The target was an NTF2-like N-terminal transpeptidase domain-containing protein from Bacteria candidate phyla.

Target sequence: MKRNIWLLLAGIVALGLVTCSEDPEPVLKELTQKYWQAVLEGHIQEAYGMLSDSSRASVTLQEFSEAMRFIALDGEGVDEFREDFASKAKLTILGIEAKRKEATVHVILLVLALATFQTDLQAQLASGEIEVDDEEAWILAQMTKALEENRLPTRELRLKMRWVLVDNRWRLAFGEG

Starting minibinder: MKLARSFLELFLSQKNEEAKKYAALLFLYSLFNDPKESLEQLKKYFEETGGNKEVFDKVVKEYEEIIKEE

Modelled complex:
């Protein structure tokens, strides 16, 4: 009769220990990578779906998409390079500060500075240094060549990505104050 | 959430494409970073990429006015 009590006590201790020691860092790293990959690849509905309910209540999908296009593509007029932009971006996770219901993931996102390079090319045309029949075609060709030759400049974004645990799912939270 | 909406509205209100870019970056930075850090990163972006300083300064001023009211 008493032996079943000992098995129950041992089981309770083991369950409590496993529950208390669960490490959220691998999941937070994976989610942070998934979020930025979605944004950079233009899968904005997927990225929007990762937001907390309160974050989604503050902005619509259409408004979020409009703003993220300017960020993900380094401006307007470079849609032709979206796949290369996404594939050459580099996410570095600097650290994770996790609490029971909340976490902050510190990141550096290194992206191609396509608009910066395009602006340099436009300045060369405006100066008269380069004379061509079709300026837009020349710019596209120069950007394509620089991309193939790995000569494009980069820029970094430093972000403190806040995650909140809701219904056993980590959700990206912004503007919660 | 009130601040996040205000920064998004700053972006949506811009007609100038260069101004929209600065406002979009401020929206992104401010989603995750405090206002001081967000401005520091935008200023670094401007220094690295160049642009029209008058347009840049106007967007920064509008952003700072939103922060001061909140």
């Amino acid at each position: 009769m008493k032996r079943n009590i000992w098995l129950l006590l041992a089981g309770i201790v083991a369950l409590g220990l496993v529950t208390c020691s669960e490490d959220p860092e691998p999941v937070l790293k994976e989610l942070t990578q998934k979020y930025w990959q979605a944004v950079l690849e233009g899968h904005i509905q997927e990225a929007y779906g990762m937001l907390s309910d309160s974050s989604r209540a503050s902005v619509t999908l259409q408004e979020f998409s409009e703003a993220m296009r300017f960020i993900a593509l380094d401006g307007e007029g470079v849609d032709e390079f979206r796949e290369d932009f996404a594939s050459k971006a580099k996410l570095t996770i600097l650290g994770i500060e996790a609490k029971r219901k909340e976490a902050t993931v510190h990141v550096i996102l290194l992206v191609l500075a396509l608009a910066t390079f395009q602006t340099d090319l436009q300045a060369q045309l405006a100066s008269g240094e380069i004379e061509v029949d079709d300026e837009e075609a020349w710019i596209l060709a120069q950007m394509t060549k620089a991309l193939e030759e790995n000569r494009l400049p980069t820029r970094e974004l430093r972000l403190k990505m806040r995650w909140v645990l809701v219904d056993n799912r980590w959700r990206l939270a912004f503007g919660e104050g | 959430m009130k601040l996040a909406r205000s920064f998004l509205e700053l972006f949506l209100s811009q007609k100038n494409e260069e101004a929209k870019k600065y406002a979009a970056l401020l929206f992104l930075y401010s989603l995750f970073n405090d206002p001081k850090e967000s401005l520091e990163q935008l200023k670094k972006y401007f220094e690295e990429t160049g642009g029209n300083k008058e347009v840049f300064d106007k967007v920064v001023k509008e952003y700072e006015e939103i922060i001061k009211e909140e």

Every structure and every change in binding here was computed, not measured.

The first step swapped the binder's phenylalanine 32 to isoleucine, which was expected to weaken the complex greatly. From its loop, Phe32 had rested against the target's Leu159, Lys160, Met161, Leu172 and Phe174. With isoleucine, no reliable binding pose emerged. A shorter, branched side chain probably could not fill this largely hydrophobic site as the flat ring did.

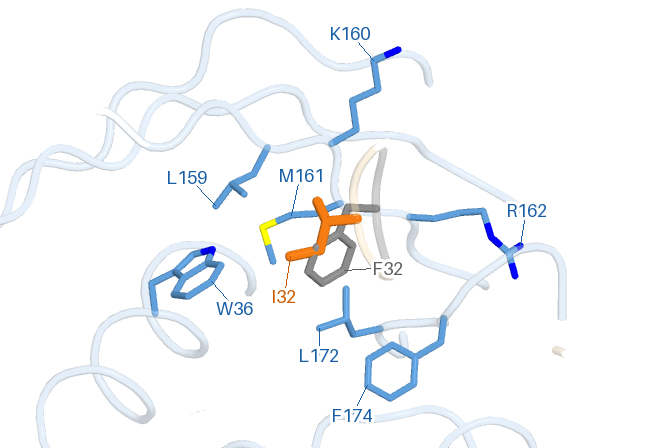
Phenylalanine 32 to isoleucine near the target's Leu159, Met161 and Phe174, with the old side chain gray, the new one orange and target residues blue. The close-ups each come from a single predicted structure, whose polar contacts are dashed; the text goes by what most predictions agree on, which may be fewer bonds.

Changing glutamate 37 to valine made the binder a looser predicted partner. Glu37, in helix 3, had formed a salt bridge with the target's Lys160. Valine has no charge to offer and suits helices less well. Either could have mattered, but the variant's placement was too uncertain to tell.

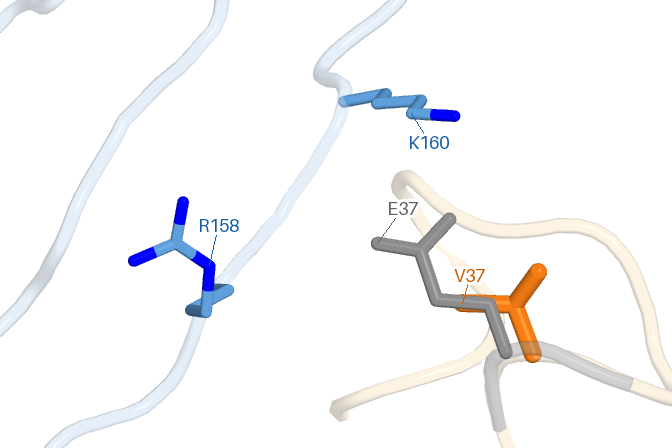
Glutamate 37 to valine, laid onto the earlier pose, beside the target's Arg158 and Lys160.

After asparagine 33 to glutamine, predicted affinity stood far below the baseline. Asn33 had hydrogen-bonded from the loop to the target's backbone at Arg158 and Lys160. Glutamine carries the same amide one carbon farther out, and that length may have been hard to accommodate, though there was no dependable pose to inspect.

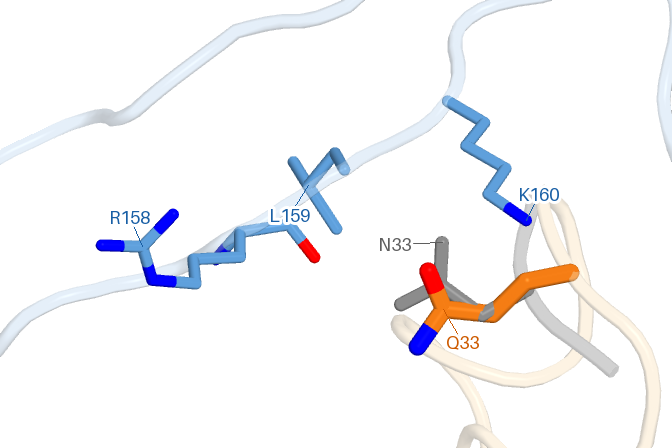
Asparagine 33 to glutamine beside the target's Arg158, Leu159 and Lys160.

For leucine 28 to threonine, the takeaway was that modelled binding held about steady. Both side chains lay against the target's Ile71 from helix 2, so the contact apparently tolerated something smaller and more polar. Leucine stayed.

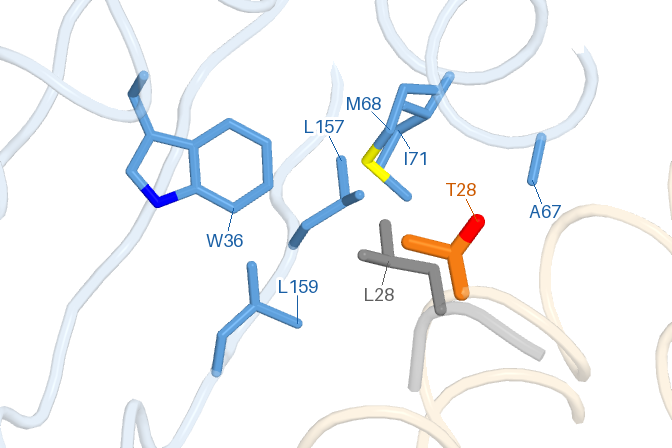
Leucine 28 to threonine near the target's Ile71, Leu157 and Leu159.

With phenylalanine 32 to tyrosine, the interaction was predicted to be disfavoured. Tyrosine kept the target's Leu159, Met161 and Phe174, reached Trp36 and hydrogen-bonded to Tyr35, but gave up Lys160 and Leu172. The binder's Met1 gained the target's Phe174, while its Phe11 and Ala24 lost Phe70 and its Leu28 lost Ile71. Making room for the hydroxyl may have disturbed packing elsewhere.

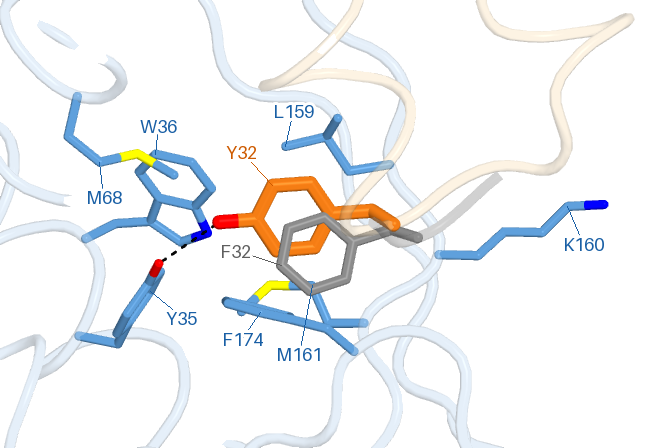
Phenylalanine 32 to tyrosine among the target's Tyr35, Trp36, Leu159 and Met161.

Swapping glutamine 41 to aspartate gave a worse computed grip on the target. Gln41, in helix 3, had leaned on the target's Arg158 and hydrogen-bonded to its backbone. An acid beside an arginine sounds attractive, but aspartate only grazed it, perhaps being too short. The same contacts with the target's Phe70 and Ile71 disappeared as in the previous step.

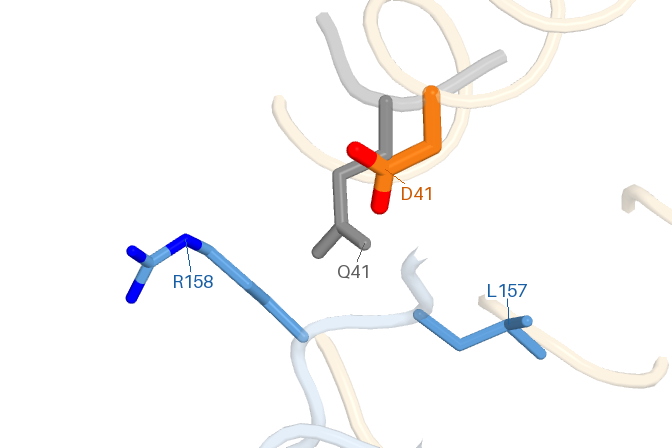
Glutamine 41 to aspartate beside the target's Leu157 and Arg158.

Phenylalanine 27 to methionine was expected to leave the complex essentially unchanged. Either residue covered the target's Ala67 from helix 2, suggesting that a hydrophobic side chain sufficed here without being aromatic. The baseline kept its phenylalanine.

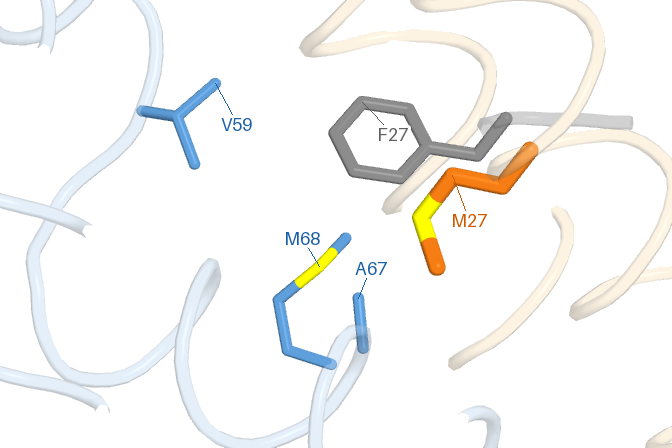
Phenylalanine 27 to methionine near the target's Val59, Ala67 and Met68.

Engineering in alanine 4 to valine made the binder a tighter predicted partner. Ala4, in helix 1, had made no consistent contact, whereas valine reached the target's Phe174. Its extra methyl groups plausibly closed a gap beside that ring. A salt bridge also appeared between the binder's Lys20 and the target's Glu66. This design became the baseline.

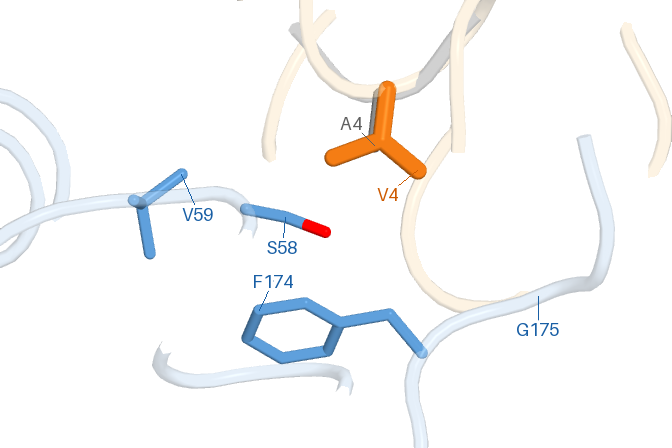
Alanine 4 to valine near the target's Ser58, Val59 and Phe174.

With Val4 in place, phenylalanine 32 to isoleucine was tried again, and predicted affinity fell far below the baseline. Of the ring's target partners, isoleucine kept only Leu159. The binder also lost hydrogen bonds from Leu31 to the target's Gly175 and from Asn33 to its Lys160, along with Gln41's packing against its Arg158. The ring seemed to hold the neighbouring residues in position too.

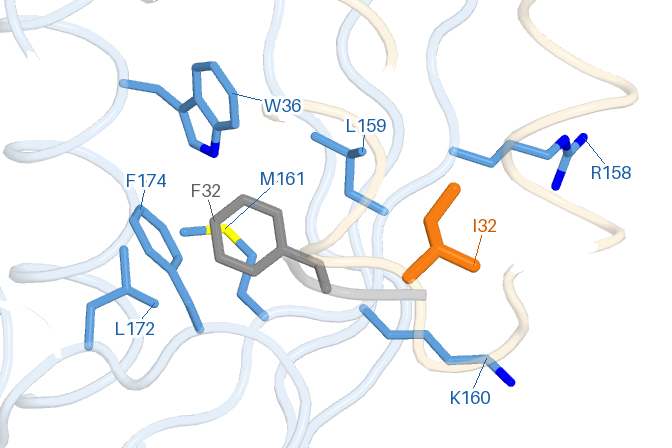
Phenylalanine 32 to isoleucine in the Val4 design, near the target's Leu159, Met161 and Phe174.

Asparagine 33 to glutamine also came up again, and modelled binding deteriorated sharply. Glutamine merely brushed the target's Arg158, Leu159 and Lys160, without asparagine's hydrogen bonds. Farther off, the binder's Arg5, Phe11 and Lys20 lost their links to the target's Ser58, Phe70 and Glu66, respectively. This was consistent with a longer side chain unsettling the fit.

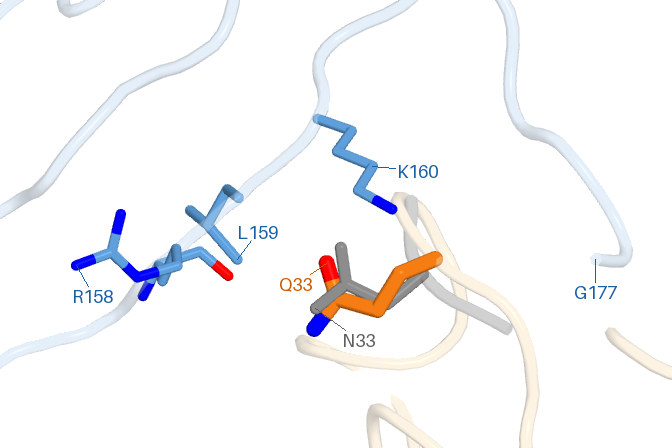
Asparagine 33 to glutamine in the Val4 design, beside the target's Arg158, Leu159 and Lys160.

Under the asparagine 33 to glycine swap, the interaction was predicted to be favoured. Glycine also gave up those hydrogen bonds and hardly met the target's Lys160, while the binder's Tyr29 left the target's Leu157 and its Gln41 left Arg158. In exchange, the binder's Met1 reached the target's Phe174, its Lys21 reached Ala115, and its Lys20 paired with Glu76. Losing the hydrogen bonds therefore could not, by itself, explain glutamine's result. More likely, a small, flexible residue let the loop settle where a long one hindered it. Gly33 joined Val4 in the baseline.

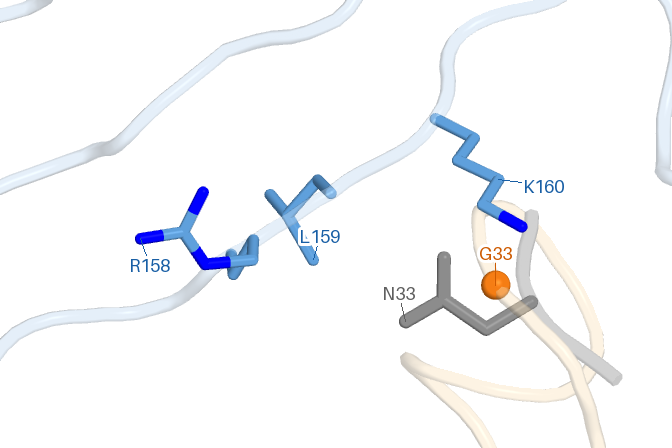
Asparagine 33 to glycine beside the target's Arg158, Leu159 and Lys160.

With tyrosine 29 to phenylalanine, the modelled binder gripped the target worse. The helix 2 ring kept the target's Leu159 and added Leu157, and the binder's Gln41 recovered Arg158. However, the binder's Leu28 lost the target's Leu157, and its Lys20 lost Glu76. The hydroxyl had no evident target partner, so the contacts did not clearly explain the drop.

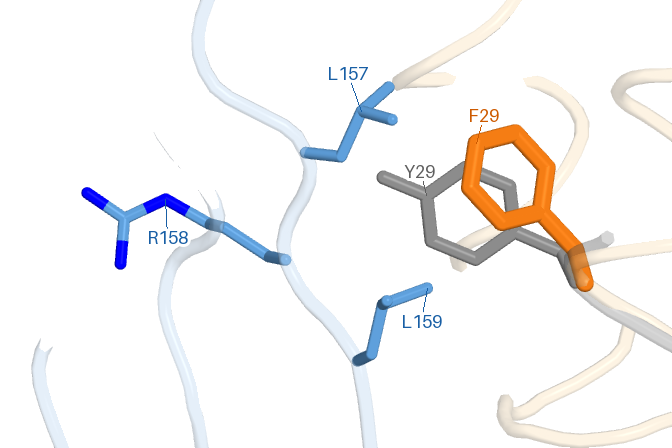
Tyrosine 29 to phenylalanine beside the target's Leu157, Arg158 and Leu159.

Leucine 3 to lysine was expected to weaken the complex. Neither residue made lasting contact with the target, yet the binder's Arg5, Lys20 and Leu28 lost their links to the target's Ser58, Glu76 and Leu157, respectively. The effect was presumably indirect, perhaps through the seating of helix 1.

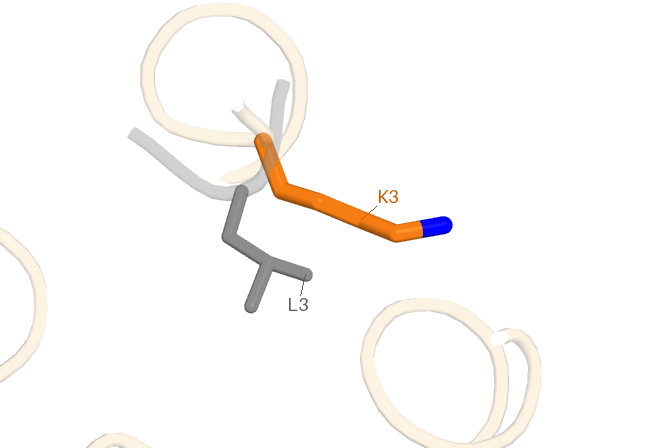
Leucine 3 to lysine, with no target residue near enough to be drawn.

Putting in lysine 20 to glutamate made the binder a much looser predicted partner. From helix 2, Lys20 had bridged the target's Glu66 and Glu76 while lying against Phe70. Glutamate found no stable partner, probably because those acids repelled it. The pose shifted, and the binder's Met1, Arg5 and Phe11 lost their links to the target's Phe174, Ser58 and Phe70, respectively.

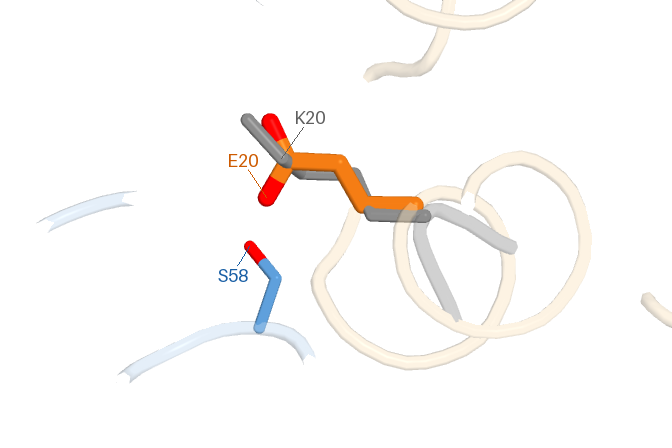
Lysine 20 to glutamate, with the old binder laid onto the new pose and the target's Ser58 drawn.

After phenylalanine 32 to isoleucine in the Val4 and Gly33 design, computed affinity stood far below the baseline. Here Phe32 had nestled among the target's Tyr35, Trp36, Leu159, Met161 and Leu172, with a backbone hydrogen bond to Lys160. Isoleucine touched only Lys160, Met161 and Phe174. The binder's Gln41 regained the target's Arg158, but its Met1 lost Phe174 and its Lys20 lost its salt bridges. Even a more flexible loop apparently could not make up for the missing ring.

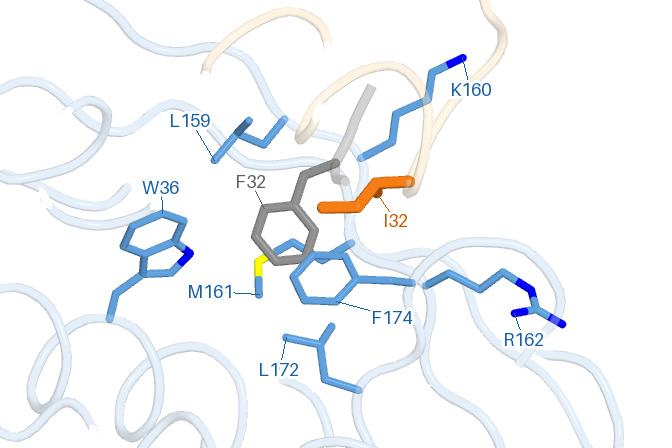
Phenylalanine 32 to isoleucine in the Gly33 design, near the target's Trp36, Leu159, Met161 and Leu172.

For tyrosine 45 to glutamate, the takeaway was that predicted binding deteriorated. Tyr45, in helix 3, had hydrogen-bonded to the target's Asp74 and rested on its Arg155. Glutamate only skimmed the target's Glu156, likely because it lacked the ring's reach and brought negative charge near other acids. The binder's Lys20, Lys21 and Leu28 also lost the target's Glu76, Phe70 and Leu157, respectively.

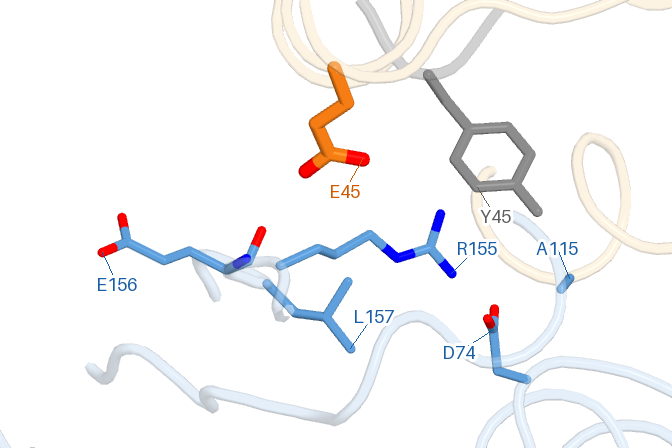
Tyrosine 45 to glutamate near the target's Asp74, Arg155 and Glu156.

The best design overall carried alanine 4 to valine and asparagine 33 to glycine. It had a confidently modelled interface and was predicted to bind far better than the starting design.

Final sequence: MKLVRSFLELFLSQKNEEAKKYAALLFLYSLFGDPKESLEQLKKYFEETGGNKEVFDKVVKEYEEIIKEE

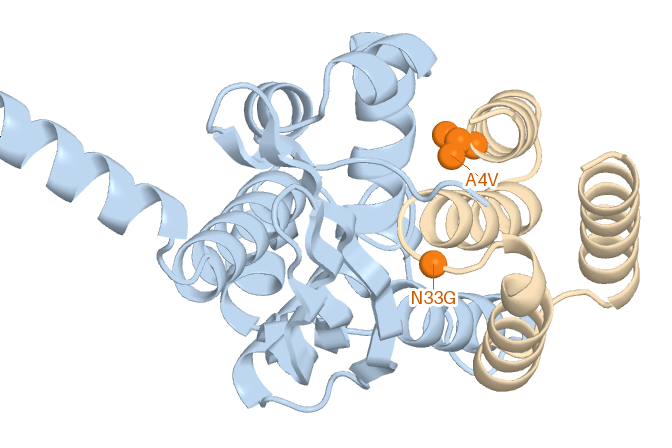
The final complex, with the target pale blue, the binder pale orange and the changed side chains as orange spheres.

For this target, the predictions favoured phenylalanine at binder position 32, in the hydrophobic site around the target's Trp36, Leu159 and Met161, followed by glycine at 33. They also favoured lysine at 20 facing the target's Glu66 and Glu76, valine at 4 against its Phe174, and tyrosine at 45 by its Asp74 and Arg155. The binder's Arg5, Leu8, Phe11 and Leu12 lined the target's surface from Ser58 to Phe70, though none was varied. Positions 27 and 28 tolerated methionine and threonine, respectively.

The predictions argued most strongly against isoleucine at 32, glutamine at 33 and reversing the charge at 20. They also disfavoured tyrosine at 32, acids at 41 and 45, and the replacements tried for Leu3, Tyr29 and Glu37, even though the last three made no direct contact through the groups that changed, or gave no clear structural reason for the loss.